# Review of a minibinder against Acinetobacter DNA polymerase V

The starting design was a 91-residue minibinder that lay along a strand of DNA polymerase V from Acinetobacter. The target sequence may represent a single domain. All structures and binding outcomes here were computed, and none was measured.

Target sequence: MSLPQRIFALIDVNNCYVSCERVFNPKLEQRPVVVLSNNDGCVVSRSYEAKKLGIRMAVPFFQIEEIIRQHQVQVFSSNYALYAEMSRRFMNILGSFVDPCEQEVYSIDECFLELTAYQHSYDLTEYAHQILEGIRI

Starting design: QRDPGVQPIGEDEEDDISFYLLRPGSPRNEKYRDLMQRRYSVDRLRDYVAEAEARLAELEAAGDPADAEEIAELRADIAFLRALIAEKERQ

In silico complex, binder last:
């Protein structure tokens, strides 16, 4: 009988802040979108379209003003109250698949789940797909 | 996707959610190491070392060549866990 391996799920919401902004503004779909930090005006989230324009993470706004103007990139300041509420809902859904001590929230958009106890009861790949389906609401 | 301890779930080019299963596979997996260090006390880590050493001794006594991969994994796990214990004890 093998010792149970310690197995975790790592879940990130890529471009979390852009996704939050798009929830209430469907015209932003497939548009280049960036979200800037309130502290230093640096890009903290970018859509795929903005990435294709060469806009890099963490660059200050003044370095990309021309790209923004030329391509009509949609720019938002961070709305952390919105992002925190959406993150809370997302993390609650993830937590419904495990016991509370088995979830560790790393940041607003990153979470770990400890799945060690489930590996003998479930196919963990199938369980992971089930969890992923649950959070894609 | 060459890291043996990281299994991506879904074939997602949409880039909305990244979901990875993390298994012990590399002693240098920093995310796995951080998580293990945060989750487990020194006492708990010592219990895991003892369990791994007992299992290793069992497999070495059996001498079955089919166990060679498990033996190698157990040795790596023990070394990894002992490094975590040493690191936590310096705090």
């Amino acid at each position: 009988m093998s010792l149970p391996q310690r197995i975790f799920a790592l879940i990130d919401v890529n471009n979390c802040y852009v996704s939050c902004e798009r929830v209430f503004n469907p015209k932003l779909e497939q548009r280049p979108v960036v979200v800037l930090s309130n502290n230093d005006g640096c890009v903290v989230s970018r859509s795929y379209e903005a990435k294709k324009l060469g806009i890099r993470m963490a660059v200050p706004f003044f370095q990309i003003e021309e790209i923004i103007r030329q391509h009509q990139v949609q720019v938002f300041s961070s709305n952390y109250a919105l992002y925190a509420e959406m993150s809370r809902r997302f993390m609650n859904i993830l937590g419904s698949f495990v016991d509370p001590c088995e979830q560790e929230v790393y940041s607003i958009d990153e979470c770990f789940l400890e799945l060690t106890a489930y590996q003998h009861s479930y196919d963990l790949t199938e369980y992971a797909h089930q969890i992923l389906e649950g959070i894609r609401i | 996707q060459r890291d043996p301890g990281v299994q991506p779930i879904g074939e997602d080019e949409e880039d909305d959610i990244s979901f990875y299963l993390l298994r012990p596979g590399s002693p240098r997996n920093e995310k796995y190491r951080d998580l293990m260090q945060r989750r487990y006390s020194v006492d708990r880590l010592r219990d895991y070392v003892a369990e791994a050493e007992a299992r290793l001794a069992e497999l070495e006594a059996a001498g079955d060549p089919a166990d060679a991969e498990e033996i190698a994994e157990l040795r790596a796990d023990i070394a990894f866990l002992r490094a975590l214990i040493a690191e936590k004890e310096r705090q």

The binder's second strand paired with the target through backbone hydrogen bonds from Ser18, Tyr20 and Leu22 to target Asp12, Leu10 and Phe8. Binder Ile17, Phe19 and Leu21 faced the target helix spanning Leu124 to Ile135. The binder's first helix covered target Phe8 and Phe112, and its second lay beside the target's N-terminal loop.

## Design 1

Binder Ile17, against target Leu132 and Ile135, was changed to Val, and Ala52, which grazed target Leu3, to Asp. In the prediction, the changes seemed to help, and both entered the baseline.

Val17 kept the same partners, while Asp52 formed a salt bridge with target Arg6. The new charge pair was a plausible source of the gain, though neither mutation was tested alone.

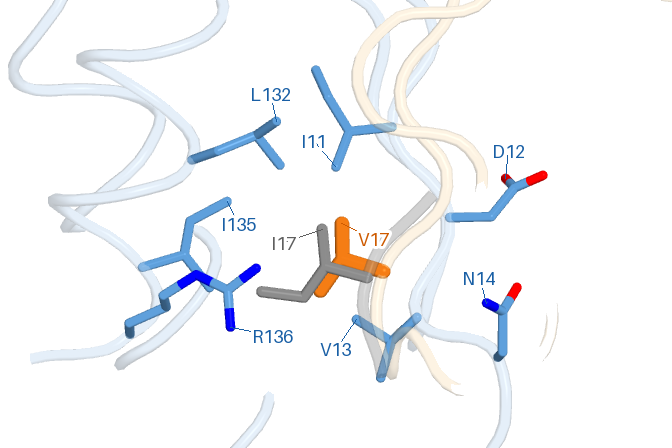
Ile17 to Val near target Leu132 and Ile135, with the old side chain gray, the new one orange and target residues blue. Dashes in these pictures mark polar contacts in a single prediction; the discussion ignores those that don't recur across predictions.

## Design 2

Val17 to Ala shortened the binder side chain on target Leu132 and Ile135, and Asp52 to Ala replaced a partner of target Arg6. The result was a worse predicted binder.

Ala17 only skimmed its neighbors, and the bridges from both Asp52 and binder Glu51 to target Arg6 disappeared. Reduced hydrophobic packing, lost charge pairing or both could have been responsible.

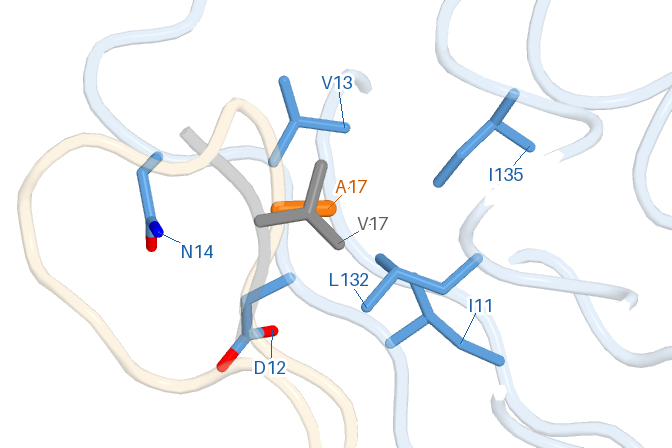
Val17 to Ala near target Leu132 and Ile135.

## Design 3

Binder Asp15, whose backbone bonded to target Asn14, and Leu22, which rested on target Leu10 and Phe112, both became Tyr. Built into the baseline, the mutations loosened predicted binding.

Tyr15 met target Arg136. Tyr22 kept the strand pairing and the Leu10 contact but lost Phe112, suggesting that a ring fitted this spot less well than leucine.

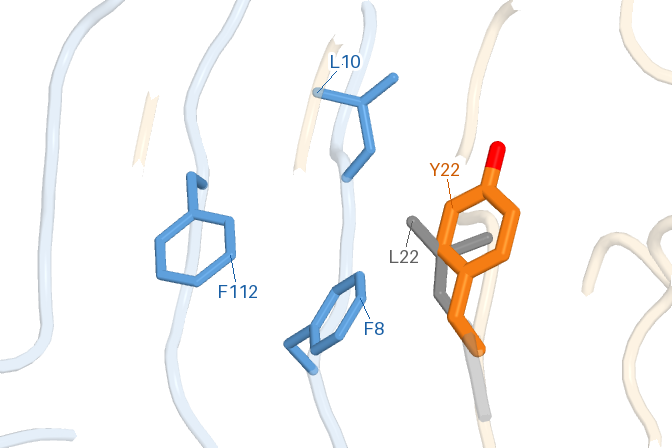
Leu22 to Tyr near target Phe8, Leu10 and Phe112.

## Design 4

Binder Glu13, lightly touching target Tyr48, became Asn, and Leu35, on target Phe8 and Phe112, became Ile. With these mutations, the modelled hold on the target was about unchanged, and neither was kept.

Both new residues retained the old contacts. Isoleucine apparently covered the aromatic patch about as well as leucine.

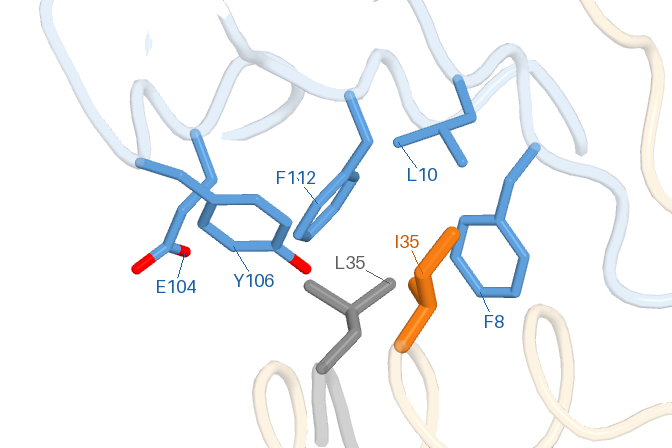
Leu35 to Ile near target Phe8 and Phe112.

## Design 5

Tyr48 to Thr replaced a ring in the binder's second helix that lay against target Arg6. The change seemed to hurt predicted binding.

Thr48 still touched that arginine, but binder Glu51 lost its salt bridge to it. A broad ring may have held the arginine in place better than a short side chain could.

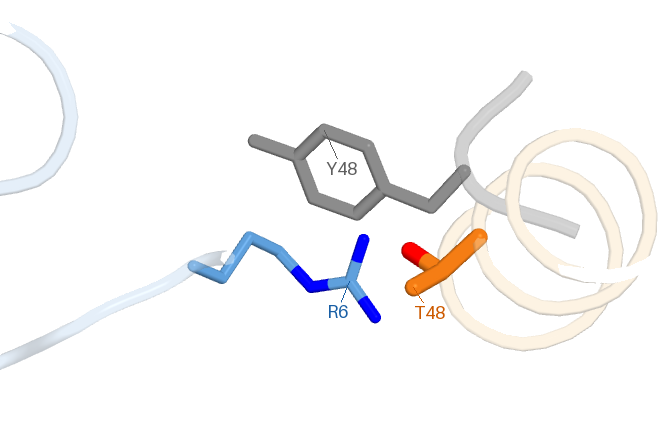
Binder Tyr48 to Thr beside target Arg6.

## Design 6

Binder Asp16, paired through its backbone with target Asn14, became Leu, and Glu51, bridged to target Arg6, became Gln. Together they gave a worse computed binder.

Leu16 kept the backbone bond, and Gln51 hydrogen-bonded to the arginine. The cost may have come from putting a greasy residue in an acidic loop or from neutralizing position 51.

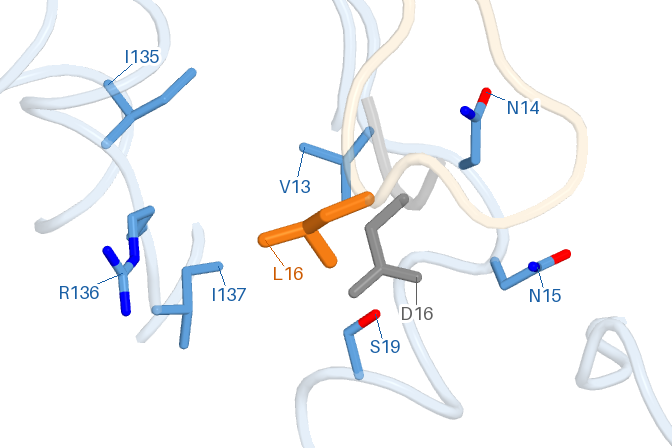
Asp16 to Leu near target Asn14 and Ser19.

## Design 7

Binder Ile9, on target Thr125, Ala128 and His129, became Lys, while Leu21, on target Ala9 and Leu124, became Ile. Introduced into the baseline, the pair weakened modelled binding.

Lys9 traded the helix for a salt bridge with target Asp12, and Ile21 made only glancing contacts. The bridge probably could not repay the lost packing.

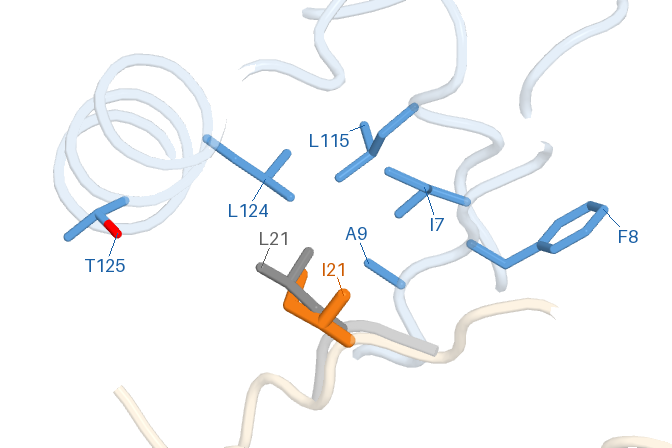
Leu21 to Ile near target Ala9 and Leu124.

## Design 8

Binder Arg39, hydrogen-bonded to the backbone of target Cys101, became Ser, and binder Tyr48, on target Arg6, became Gln. With both, the predicted hold loosened greatly.

The binder could not be placed reliably, so its new contacts were unknown. Removing supports from two helices at once may have been too disruptive.

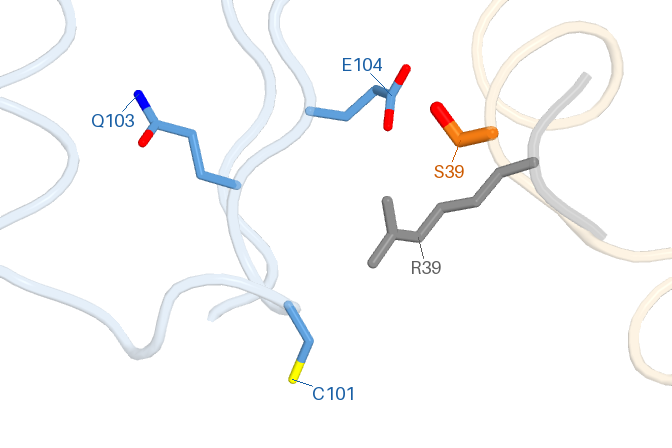
Arg39 to Ser with target Cys101, Gln103 and Glu104.

## Design 9

Tyr20 to Arg altered a binder strand residue that both paired with and leaned on target Leu10. In the model, the change appeared to hurt.

Arg20 kept those contacts and added a salt bridge to target Asp12. However, binder Ser18 lost its hydrogen bond to target Asn14, and binder Arg23 and Pro24 left target Pro4. These losses may have outweighed the bridge.

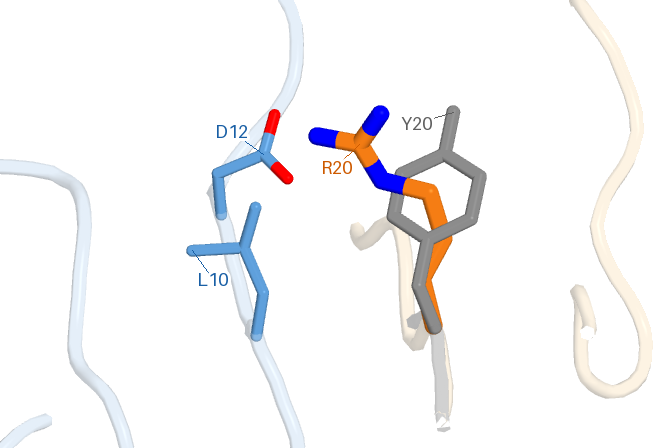
Tyr20 to Arg near target Leu10 and Asp12.

## Design 10

Leu35 to Met changed a binder residue lying over target Phe8 and Phe112. It gave a far better predicted binder, which became the baseline.

Met35 kept both rings and also reached target Glu104, while binder Tyr32 gained contact with target Phe112. Methionine's flexible, unbranched chain probably let the helix settle more closely onto this surface.

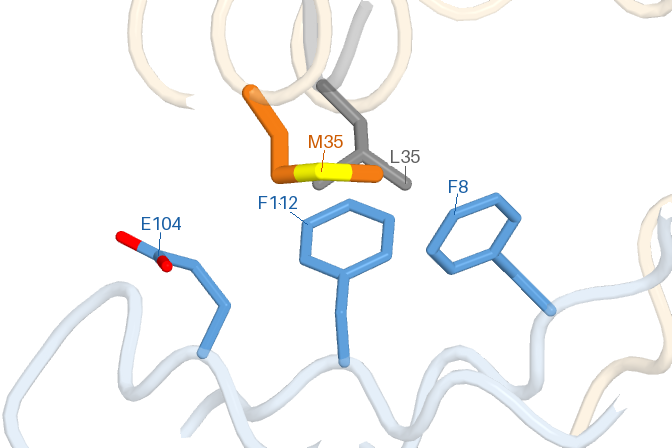
Leu35 to Met near target Phe8, Glu104 and Phe112.

## Design 11

Binder Asp34, which touched and hydrogen-bonded to target Tyr106, became Phe. Placed in the baseline, the mutation sharply loosened predicted binding.

Phe34 still lay against the tyrosine but could not accept its hydrogen bond, and binder Ile9 and Leu21 lost some packing. The polar interaction was apparently worth more than an added ring.

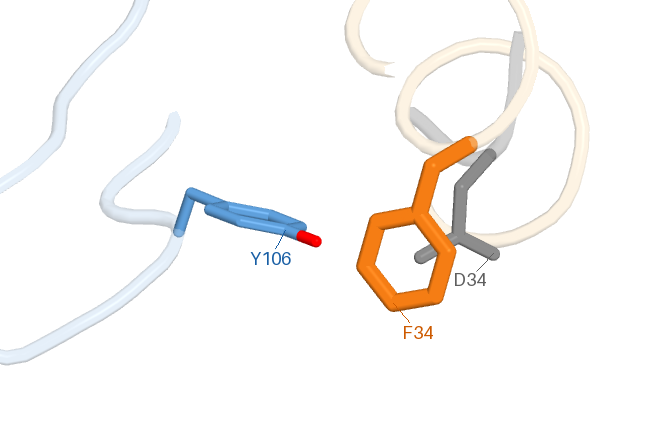
Asp34 to Phe beside target Tyr106.

## Design 12

Binder Asn29, just within reach of target Leu10, became Tyr, and binder Tyr48, on target Arg6, became Phe. With this pair, the computed hold was much looser.

Tyr29 found no lasting partner, while Phe48 stayed on the arginine. The contacts did not explain so large a drop.

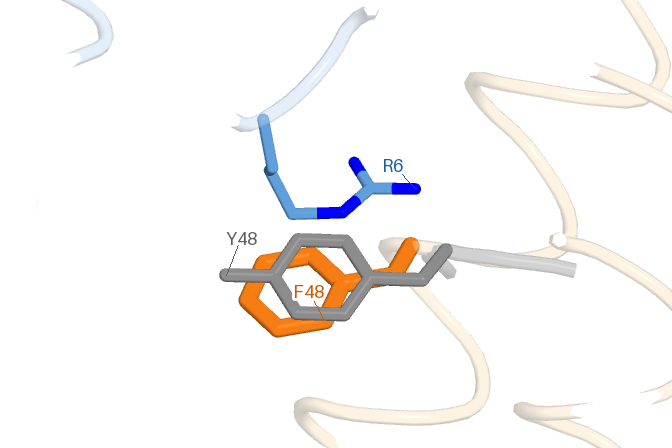
Binder Tyr48 to Phe beside target Arg6.

## Design 13

Tyr48 to Phe, at the binder's contact with target Arg6, was repeated alongside Gly10 to Gln, where the binder brushed target His129. The changes seemed to help predicted binding, and both were carried forward.

Gln10 reached target Leu132, and Phe48 remained on target Arg6. Added coverage of the helix may have supplied the gain. The result also pointed to Tyr29 as the likelier problem in design 12, without showing that Phe48 itself helped.

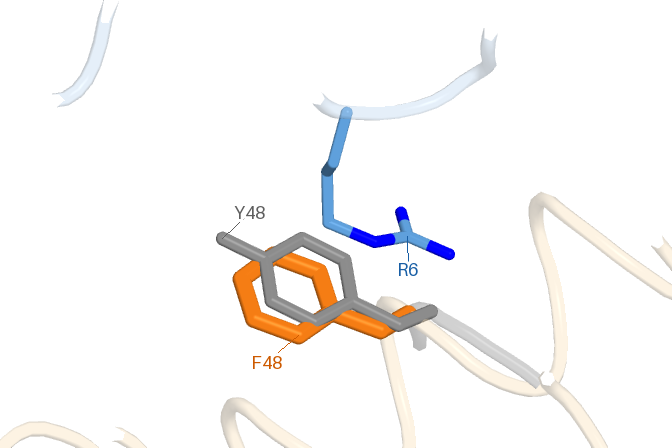
Binder Tyr48 to Phe with target Arg6.

## Design 14

Glu51 to Ser replaced a binder residue bridged to target Arg6. Predicted binding showed no real change, and Glu51 stayed.

Ser51 hydrogen-bonded to target Gln5 instead. That may have compensated, or binder Asp52 and Asp77 may have given the arginine enough negative charge already.

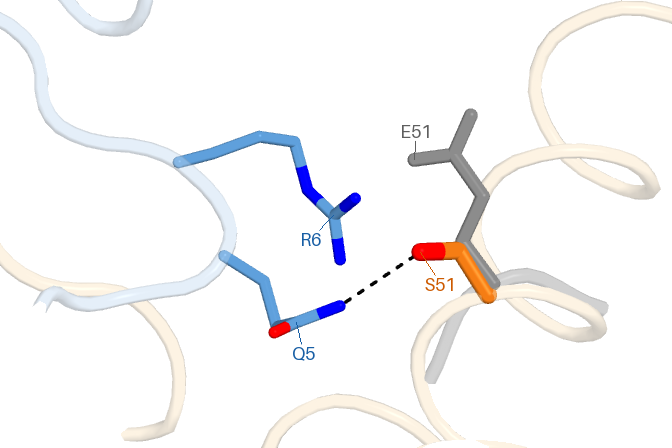
Glu51 to Ser near target Gln5 and Arg6.

## Design 15

Binder Asp16, backbone-paired with target Asn14, became Gln, and Pro24, on target Pro4, became Phe. Added to the baseline, these mutations loosened modelled binding.

Gln16 kept the pairing, but Phe24 left the target proline and only grazed target Gln5 and Arg6. Losing that contact, or proline's stiffening of the binder loop, may have contributed.

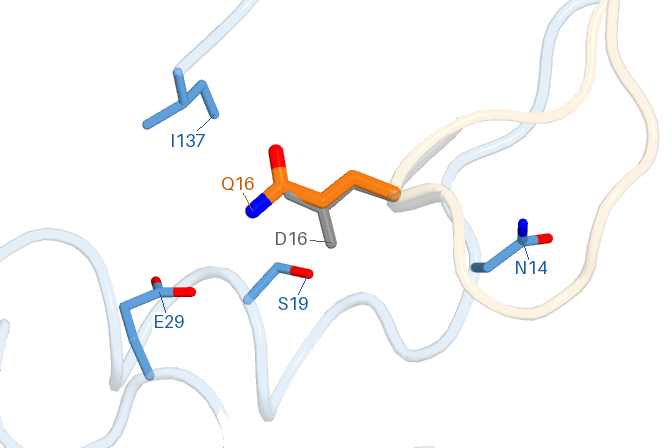
Asp16 to Gln near target Asn14, Ser19 and Glu29.

## Design 16

Binder Tyr32, on target Phe8 and Phe112, became Ile, and Arg39, bonded to target Cys101 and bridged to target Glu104, became His. With both, the predicted hold slackened.

Ile32 still touched both rings. His39 kept the Cys101 bond but met Glu104 through a hydrogen bond and packing. The lost salt bridge or the smaller side chain at 32 could have explained the decline.

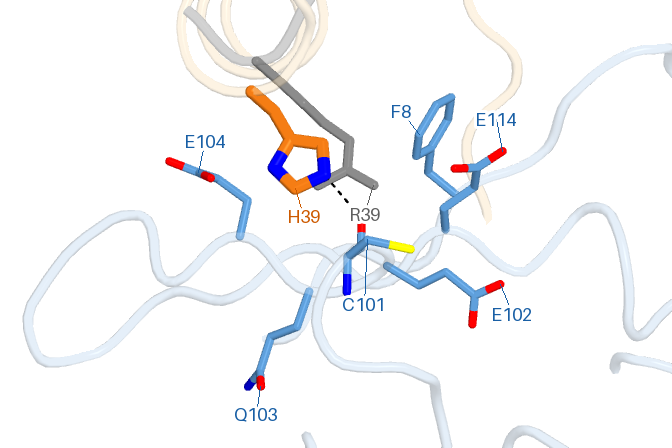
Arg39 to His near target Cys101 and Glu104.

## Design 17

Tyr32 to Asn alone altered the binder's contact with target Phe8 and Phe112. The change seemed to hurt predicted binding badly.

Asn32 reached only Phe112, and binder Asp77 lost its bridge to target Arg6. A small polar amide was probably poor cover for the aromatic patch.

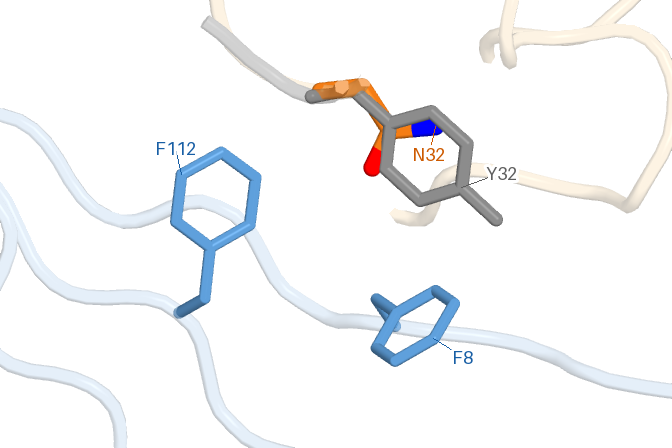
Tyr32 to Asn near target Phe8 and Phe112.

## Design 18

Binder Ser18, hydrogen-bonded to target Asp12 and Asn14, became Lys, and Met35, on target Phe8, Glu104 and Phe112, became Tyr. The outcome was a worse binder in the model.

Lys18 kept the backbone pairing but lost the Asn14 bond. Tyr35 retained methionine's partners, so any cost there presumably lay in how the rigid ring fitted.

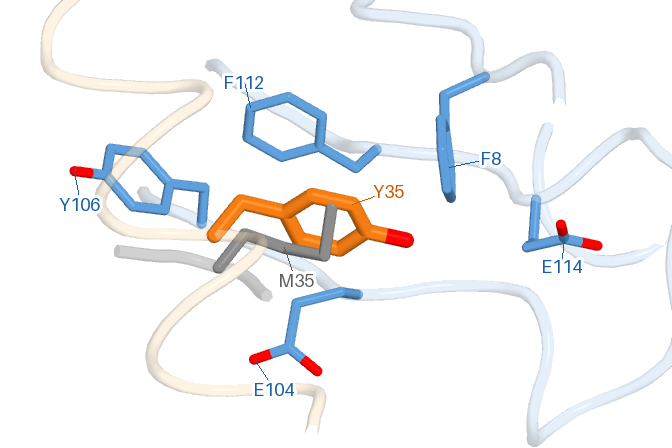
Met35 to Tyr near target Phe8, Glu104 and Phe112.

## Design 19

Binder Asp16, backbone-paired with target Asn14, became Glu, and Arg23, on target Pro4, became Met. Engineered into the baseline, the mutations greatly weakened predicted binding.

Glu16 kept the pairing but came close to target Glu29, while Met23 touched target Pro4 and Ile7. Repulsion between the acids was a plausible cause, although the loss of Arg23 may also have mattered.

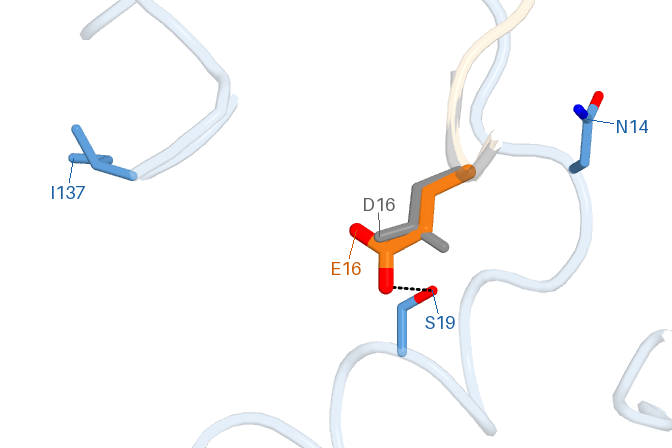
Asp16 to Glu near target Asn14, Ser19 and Ile137.

## The final design and what the target wants

Design 13 was the best overall, with far better predicted binding than the start and a confidently modelled interface. It carried Gly10 to Gln, Ile17 to Val, Leu35 to Met, Tyr48 to Phe and Ala52 to Asp.

Final sequence: QRDPGVQPIQEDEEDDVSFYLLRPGSPRNEKYRDMMQRRYSVDRLRDFVAEDEARLAELEAAGDPADAEEIAELRADIAFLRALIAEKERQ

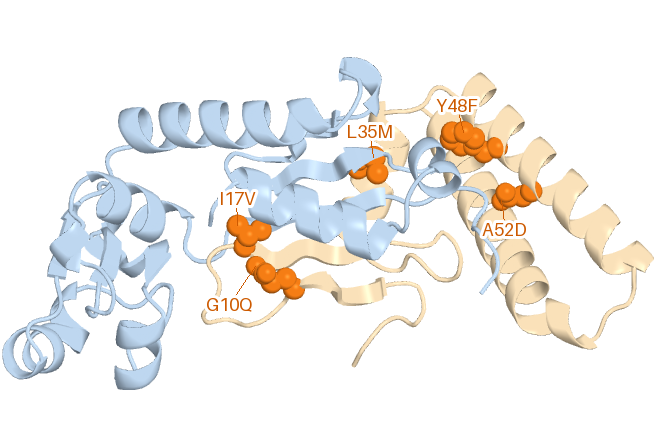
The final complex, with the target pale blue, the binder pale orange and side chains that differ from the start as orange spheres.

The predictions favor a binder strand paired with the target through positions 18, 20 and 22, with hydrophobic side chains at 9, 17, 19 and 21 against the target helix. Over target Phe8 and Phe112 they favor binder Leu22, a large ring at 32 and flexible Met35, the only gain traced to a single mutation.

Around that core, they favor polar partners: binder Asp34 for target Tyr106, and binder Arg39 for target Cys101 and Glu104. Target Arg6 appears best served by an aromatic ring at binder position 48 with acids nearby, although binder Glu51 was replaceable by serine.

The predictions argue against small polar residues at binder positions 32 and 48, phenylalanine at 34, and salt bridges to target Asp12 gained at the expense of existing contacts. They also favor keeping binder Asp16, though every replacement there came with a second mutation.